# Mutations in a nanobody designed against a bacterial STAS domain-containing protein

The target is a bacterial STAS domain-containing protein, of which this sequence may represent a single domain.

Target: MPKVEVRISGAPEKEKIQSKLAFSAIVKGDVIIQSRLESDATLNDHLVWLWGMLKNERRFLKTLQAEGARISCHCTTSKREIHLLPNAAEMIHLLGIELIIETKSSS

The site centres on a helical stretch of the target that includes Asp45, Val48, Trp49, Trp51, Gly52 and Met53. Around it lie loop residues such as Phe23, Leu37, Glu38 and Lys55, and further helical residues including Asn87, Glu90 and Met91.

Starting nanobody (VHH): QVQLQESGGGLVQAGGSLRLSCAASGNTISGYFVGWYRQAPGKEREFVAGILRSSTYYADSVKGRFTISRDNAKNTVYLQMNSLKPEDTAVYYCAALSPYGVDSYWGQGTQVTVSS

In silico complex, binder last:
Amino acid sequence: MPKVEVRISGAPEKEKIQSKLAFSAIVKGDVIIQSRLESDATLNDHLVWLWGMLKNERRFLKTLQAEGARISCHCTTSKREIHLLPNAAEMIHLLGIELIIETKSSS
Amino acid sequence: QVQLQESGGGLVQAGGSLRLSCAASGNTISGYFVGWYRQAPGKEREFVAGILRSSTYYADSVKGRFTISRDNAKNTVYLQMNSLKPEDTAVYYCAALSPYGVDSYWGQGTQVTVSS
């Protein structure tokens, strides 16, 4: 089961960002938008959900990056295969952010 | 190639309930991300609730009062709105995002007015 979140690091006005971006929290100095889909969700389901939350905020995200923020989509999974459909790849491209996939052994 | 039509809006007293419907035609929306959004006069459009498959998500301002659900047989998504407050007054829109694309499809909106 993947855990997927968008992380915004290095931004100076974190509380303003949090108030603008739905479903966000400040965690260890980063603004985090965590996908809360259920355990049977695939990486693609999570990316579609996050795209639904963030597609209208693309200019805001680009402004933050121009101001020096680092923005990435982080996926943590114990699965041995990771499937990324073409629309999910396009969503990452259109958001203009990195997709970072960390695989962890479940045992 | 999905058309969405909202219905069920109207005038209701504070504390009352309404059920909005978002009926889809042109394709099944059973696998789509479907969300309800609202826009009050002079304010920006805001997310209210969403559903993707069986998973649901709510804006904090509506948690515990609103419930989103899906009826696949009718190709329709619902928003049950209970304990309505005057600040819930807005035009409510549904939107659907295909699991295979990046574009969204929007309905034309339905007015909800909550009187005190």
């Amino acid at each position: 089961m993947p855990k997927v979140e968008v992380r915004i690091s290095g931004a100076p006005e974190k509380e303003k960002i949090q108030s603008k971006l739905a479903f966000s929290a400040i965690v260890k100095g980063d603004v985090i938008i965590q996908s809360r889909l259920e355990s049977d969700a695939t990486l693609n389901d999570h990316l579609v959900w996050l795209w639904g939350m963030l597609k209208n905020e693309r200019r805001f995200l680009k402004t933050l990056q121009a101001e020096g923020a680092r923005i990435s989509c982080h996926c943590t999974t114990s699965k041995r295969e990771i499937h990324l459909l073409p629309n999910a790849a396009e969503m990452i491209h259109l958001l203009g952010i990195e997709l970072i996939i960390e695989t962890k052994s479940s045992s | 190639q999905v058309q969405l039509q909202e219905s069920g809006g109207g005038l209701v007293q504070a504390g009352g309930s309404l059920r909005l419907s978002c009926a889809a035609s042109g394709n099944t929306i059973s696998g789509y991300f479907v969300g309800w959004y609202r826009q009050a006069p002079g304010k920006e459009r805001e997310f209210v609730a969403g559903i993707l498959r069986s998973s649901t998500y709510y804006a904090d301002s509506v948690k515990g009062r609103f419930t989103i659900s899906r009826d696949n047989a009718k190709n329709t998504v619902y928003l049950q709105m209970n304990s309505l407050k005057p600040e819930d007054t807005a035009v409510y829109y549904c939107a659907a995002l295909s699991p295979y694309g990046v574009d969204s499809y929007w309905g034309q909106g339905t007015q909800v007015t909550v009187s005190s």

Numbering is sequential along each chain and follows no antibody scheme. All structures and effects are computed, and none is measured. Each mutation is made in the nanobody and compared with the parent sequence, meaning the best design up to that point.

## V102P

The predicted affinity of the V102P mutant comes out far behind that of the parent sequence. Val102, in CDR3, lies against target Trp51, Glu90, Met91 and Leu94, and its backbone hydrogen-bonds to Trp51 and Lys55. Proline lacks an amide hydrogen and may disrupt this arrangement, but the mutant cannot be placed reliably, so its contacts are uncertain.

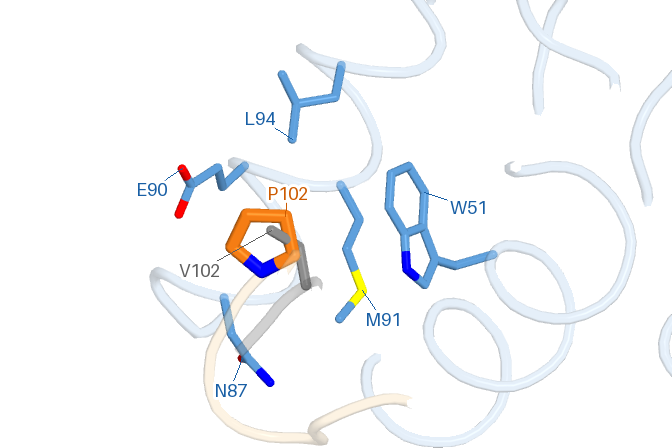
V102P near target Trp51, Asn87, Glu90, Met91 and Leu94, with the old side chain gray, the new one orange and target residues blue. Only one of the repeated predictions is pictured each time, with dashes for its possible hydrogen bonds; the text goes by what most predictions agree on, which may be fewer bonds.

## L52F

Binding is modelled for L52F, which helps greatly. In CDR2, Leu52 rests only against target Asp45, whereas phenylalanine also reaches Leu37, Val48 and Trp49. The ring probably covers nonpolar surface that leucine leaves exposed. Nanobody Arg53 also settles against target Asp45, while Ser104 loses its hydrogen bond to target Lys55. L52F is carried forward.

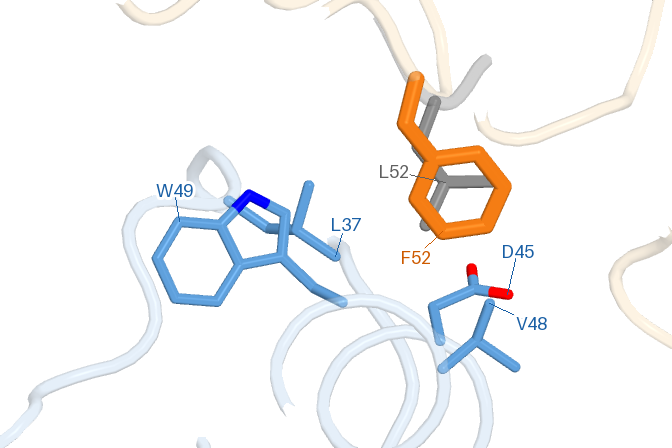
L52F with target Leu37, Asp45, Val48 and Trp49.

## V102P with Phe52

Under V102P in this background, predicted binding is again much worse. Proline keeps target Glu90 and Leu94 but loses Trp51, including the backbone hydrogen bond, along with Asn87 and Met91. Nanobody Tyr100 and Gly101 also part from target Leu85 and Asn87, respectively, suggesting that this whole stretch of CDR3 is disturbed.

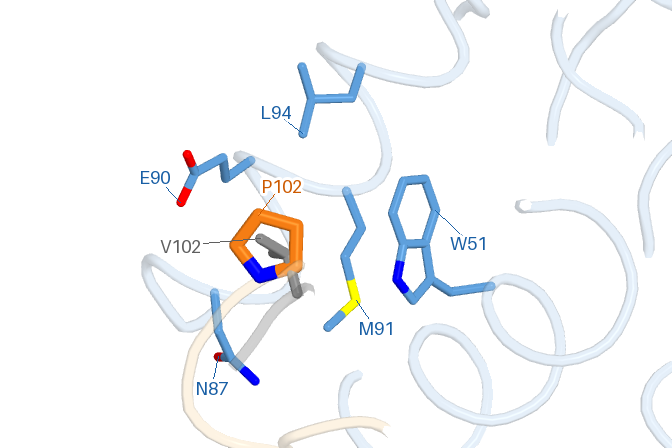
V102P with target Trp51, Asn87, Glu90, Met91 and Leu94.

## S55T

The S55T mutant comes out about even with the parent sequence in predicted affinity. Ser55 of CDR2 grazes target Glu38, and threonine only brushes Arg36 and Glu38, so its extra methyl group appears to bury little. Nanobody Arg53 loses its packing against target Asp45. Serine stays.

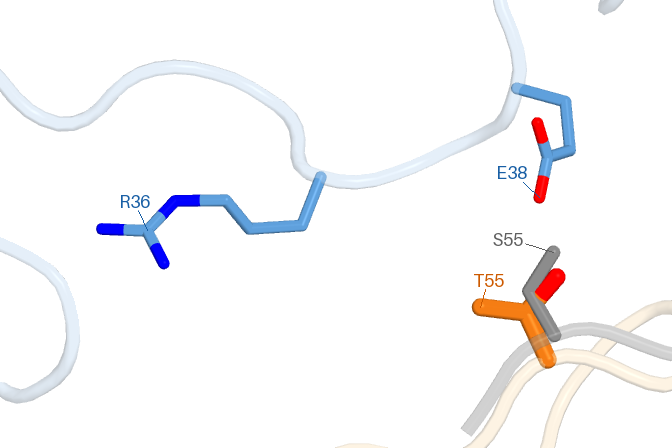
S55T with target Arg36 and Glu38.

## F52Y

F52Y neither helps nor hurts computed binding appreciably. Tyrosine keeps target Leu37, Asp45 and Val48 and adds a hydrogen bond to Asp45, but loses Trp49. The polar gain may simply offset the lost aromatic contact, and phenylalanine is retained.

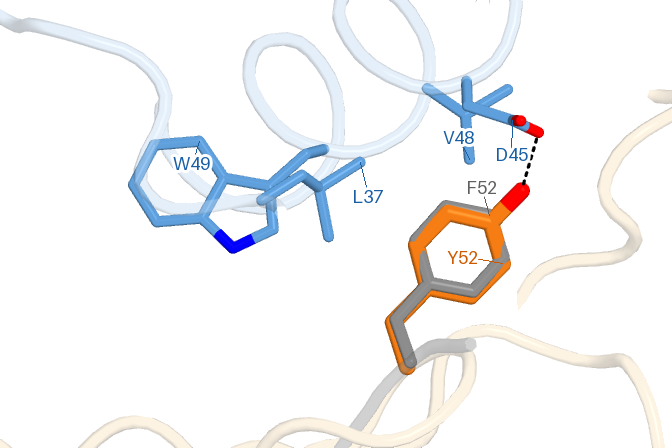
F52Y with target Leu37, Asp45, Val48 and Trp49.

## V102I

Under V102I, predicted binding is essentially unaffected. Isoleucine preserves the contacts with target Trp51, Asn87, Glu90 and Met91 and the backbone hydrogen bond to Trp51, adding one to Lys55 while losing Leu94. Either β-branched hydrophobic side chain seems to fit, and valine remains.

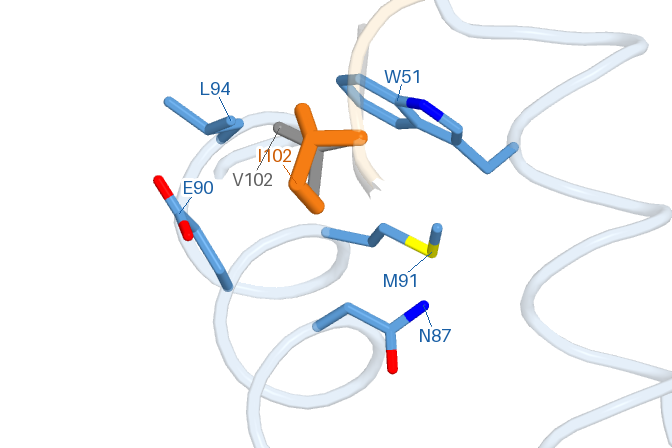
V102I with target Trp51, Asn87, Glu90, Met91 and Leu94.

## L97V

The computed affinity of the L97V mutant falls behind that of the parent sequence. Leu97, in CDR3, spans target Val48 and Trp51, whereas valine appears too short and only skims Trp51. Nanobody Tyr100 also leaves target Leu85. A new hydrogen bond from Ser55 to target Glu38 and contact between Ser104 and target Lys55 do not compensate.

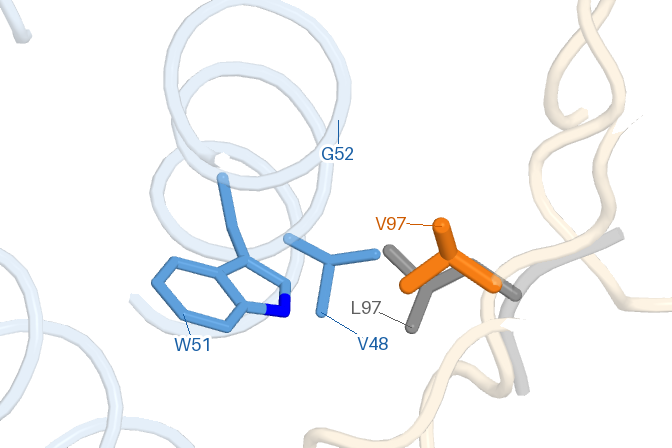
L97V with target Val48, Trp51 and Gly52.

## Y57F

Binding is modelled for Y57F, which improves it. Both rings at this CDR2 position lie against target Phe23 and Trp49, so the contacts do not explain the gain. Removing a hydroxyl that has no hydrogen-bonding partner on the target may make the ring easier to bury. Y57F joins L52F in the parent sequence.

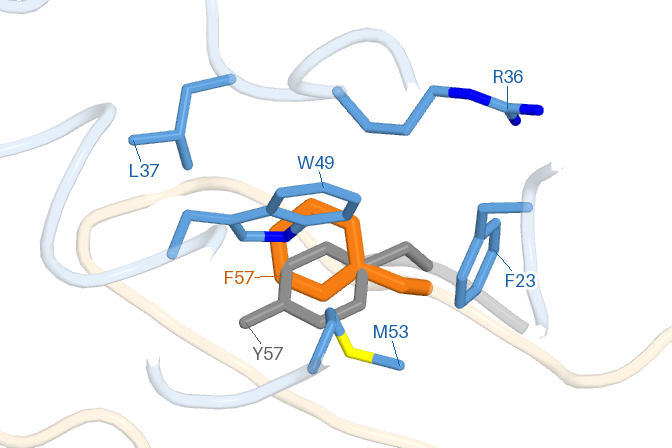
Y57F with target Phe23, Arg36, Leu37, Trp49 and Met53.

## F52Y with Phe57

With F52Y in this background, predicted binding again stays about the same. Tyrosine once more trades contact with target Trp49 for a hydrogen bond to Asp45, and nanobody Phe33 loses target Met53. Phe52 is kept.

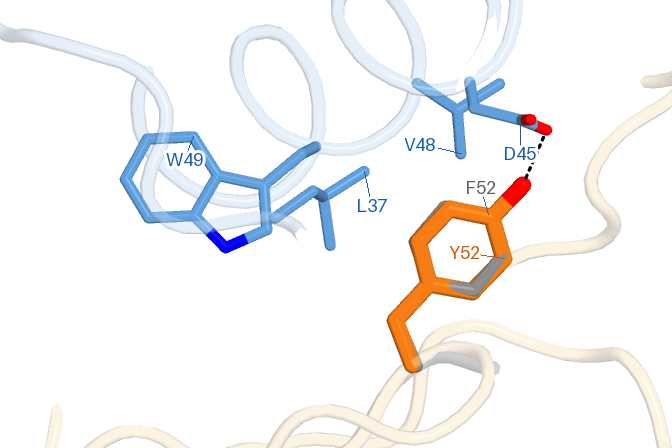
F52Y with target Leu37, Asp45, Val48 and Trp49.

## L97I

The L97I mutant is roughly level with the parent sequence in predicted affinity. Isoleucine gives up target Val48 but stays against Trp51, which valine scarcely reaches, suggesting that Trp51 is the more important partner. Nanobody Tyr37 gains a hydrogen bond to the backbone of target Gly52, and Ser104 meets target Lys55. Leucine stays.

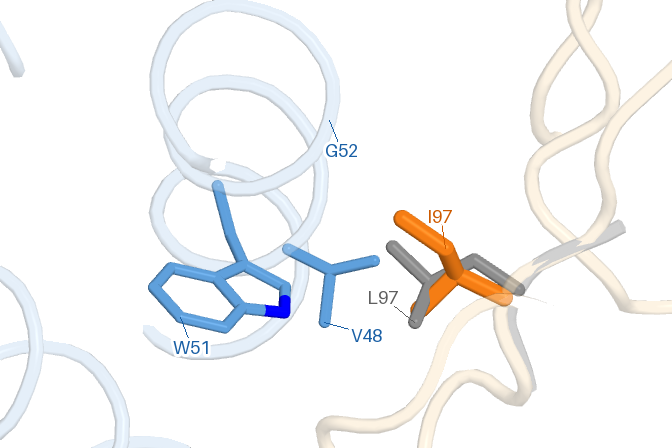
L97I with target Val48, Trp51 and Gly52.

## F57L

F57L hurts computed binding severely. Leucine keeps target Trp49 and picks up Arg36 and Met53, but loses Phe23. Nanobody Phe33 and Phe47 both lose target Met53, although Tyr37 bonds to the backbone of target Gly52. A flat ring seems necessary to bridge the target's aromatic residues and support the surrounding packing.

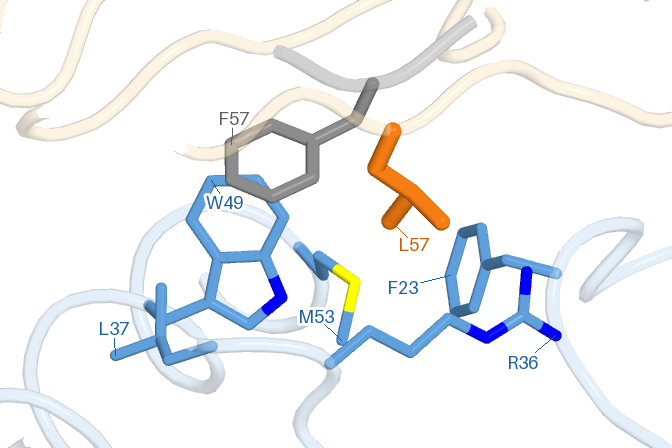
F57L with target Phe23, Arg36, Leu37, Trp49 and Met53.

## F33V

Under F33V, binding is predicted to be worse. Phe33, in CDR1, covers target Trp49, Gly52 and Met53, while valine makes only glancing contact with Val48 and probably leaves a gap. Nanobody Phe52 loses target Val48 and Val102 loses target Leu94, though Ser54 gains a backbone hydrogen bond to target Glu38.

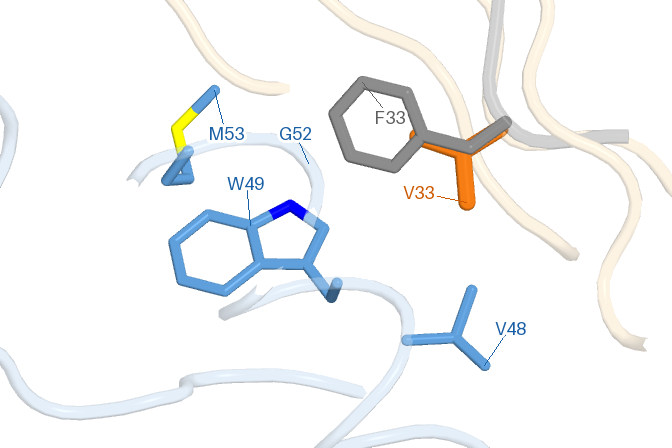
F33V with target Val48, Trp49, Gly52 and Met53.

## V102S

The predicted affinity of the V102S mutant trails far behind that of the parent sequence. Serine hydrogen-bonds to target Glu90 but abandons Trp51, Asn87, Met91 and Leu94. As with proline, nanobody Tyr100 and Gly101 lose their partners, suggesting that hydrophobic bulk here anchors the loop. In the framework, Tyr37 and Phe47 gain contacts, but Glu44 approaches the like-charged target Glu57.

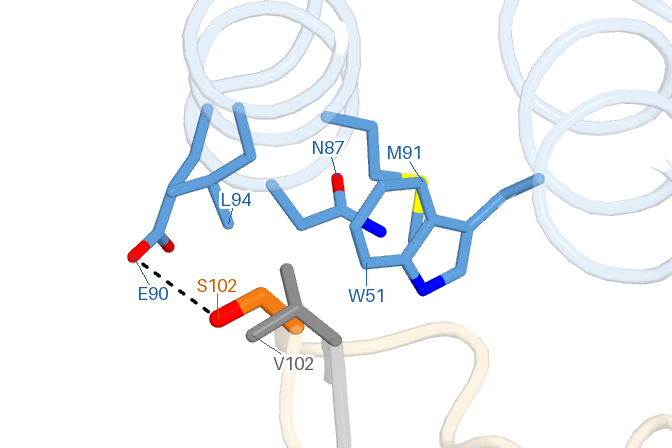
V102S with target Trp51, Asn87, Glu90, Met91 and Leu94.

## S54M

S54M makes little difference to modelled binding. Serine and methionine alike sit at the fringe of target Glu38, so the longer side chain apparently finds nothing to bury against at this CDR2 position. Serine is retained.

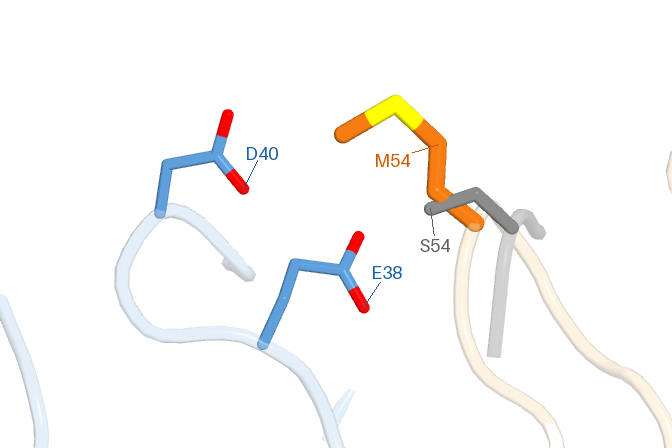
S54M with target Glu38 and Asp40.

## P99T

Under P99T, predicted binding is weaker. The backbone hydrogen bond from this CDR3 position to target Asn87 persists, and nanobody Tyr37 gains one to the backbone of target Gly52, so the contacts do not account for the loss. Proline may help by holding the loop in its bound shape.

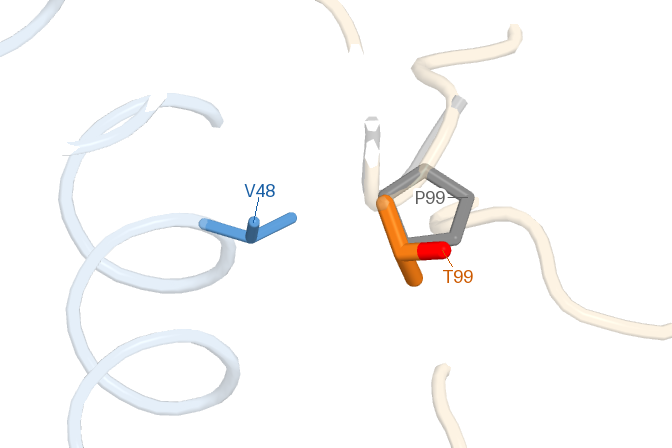
P99T with target Val48.

## F33M

The F33M mutant comes out ahead of the parent sequence in predicted affinity. Methionine keeps target Trp49 and Gly52 and exchanges Met53 for Val48. It has the reach that valine lacks, and its flexible chain may follow the helix surface more closely than a rigid ring. F33M is carried forward.

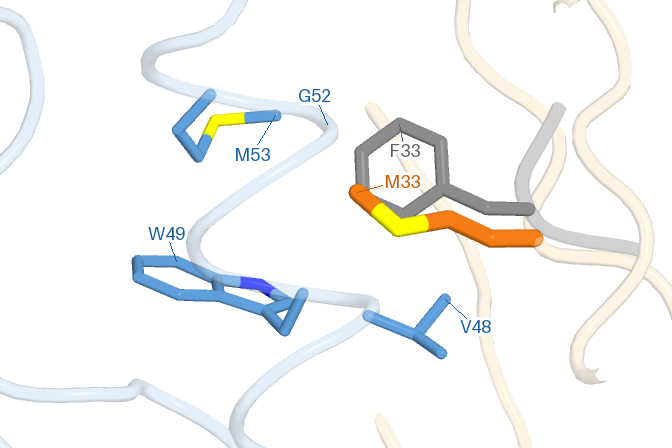
F33M with target Val48, Trp49, Gly52 and Met53.

## The F33M/L52F/Y57F design

The best design overall is F33M/L52F/Y57F. It is predicted to bind far better than the starting nanobody, and its interface is modelled with confidence.

Final sequence: QVQLQESGGGLVQAGGSLRLSCAASGNTISGYMVGWYRQAPGKEREFVAGIFRSSTFYADSVKGRFTISRDNAKNTVYLQMNSLKPEDTAVYYCAALSPYGVDSYWGQGTQVTVSS

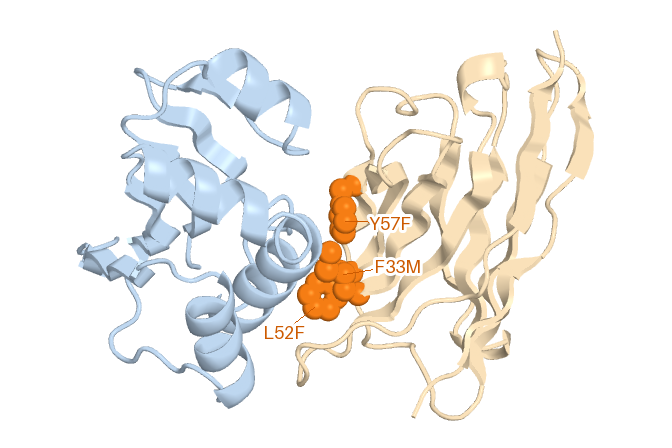
The final complex, with the target pale blue, the nanobody pale orange and side chains that differ from the start as orange spheres.

## What the target wants from a binder

The predictions favor close hydrophobic coverage of the target helix bearing Val48, Trp49 and Trp51. On the nanobody, this means a long, flexible side chain such as methionine at 33, phenylalanine or tyrosine at 52 over target Leu37, Asp45 and Val48, and phenylalanine at 57 against target Phe23 and Trp49. In CDR3 they favor leucine or isoleucine at 97 and valine or isoleucine at 102, both meeting target Trp51, with proline at 99.

The final model also contains CDR3 backbone hydrogen bonds to target Trp51, Lys55 and Asn87, and salt bridges from nanobody Arg53 to target Asp45 and from Glu44 to target Lys20. The salt bridges are untested by mutation. Nanobody positions 54 and 55 tolerate the substitutions tried, without predicted benefit.

The predictions argue against shortening 33 or 97 to valine, replacing the ring at 57 with leucine, exchanging Pro99 for threonine, or placing proline or serine at 102. Added hydrogen bonds bring no predicted gain in these mutants when hydrophobic contact is given up for them.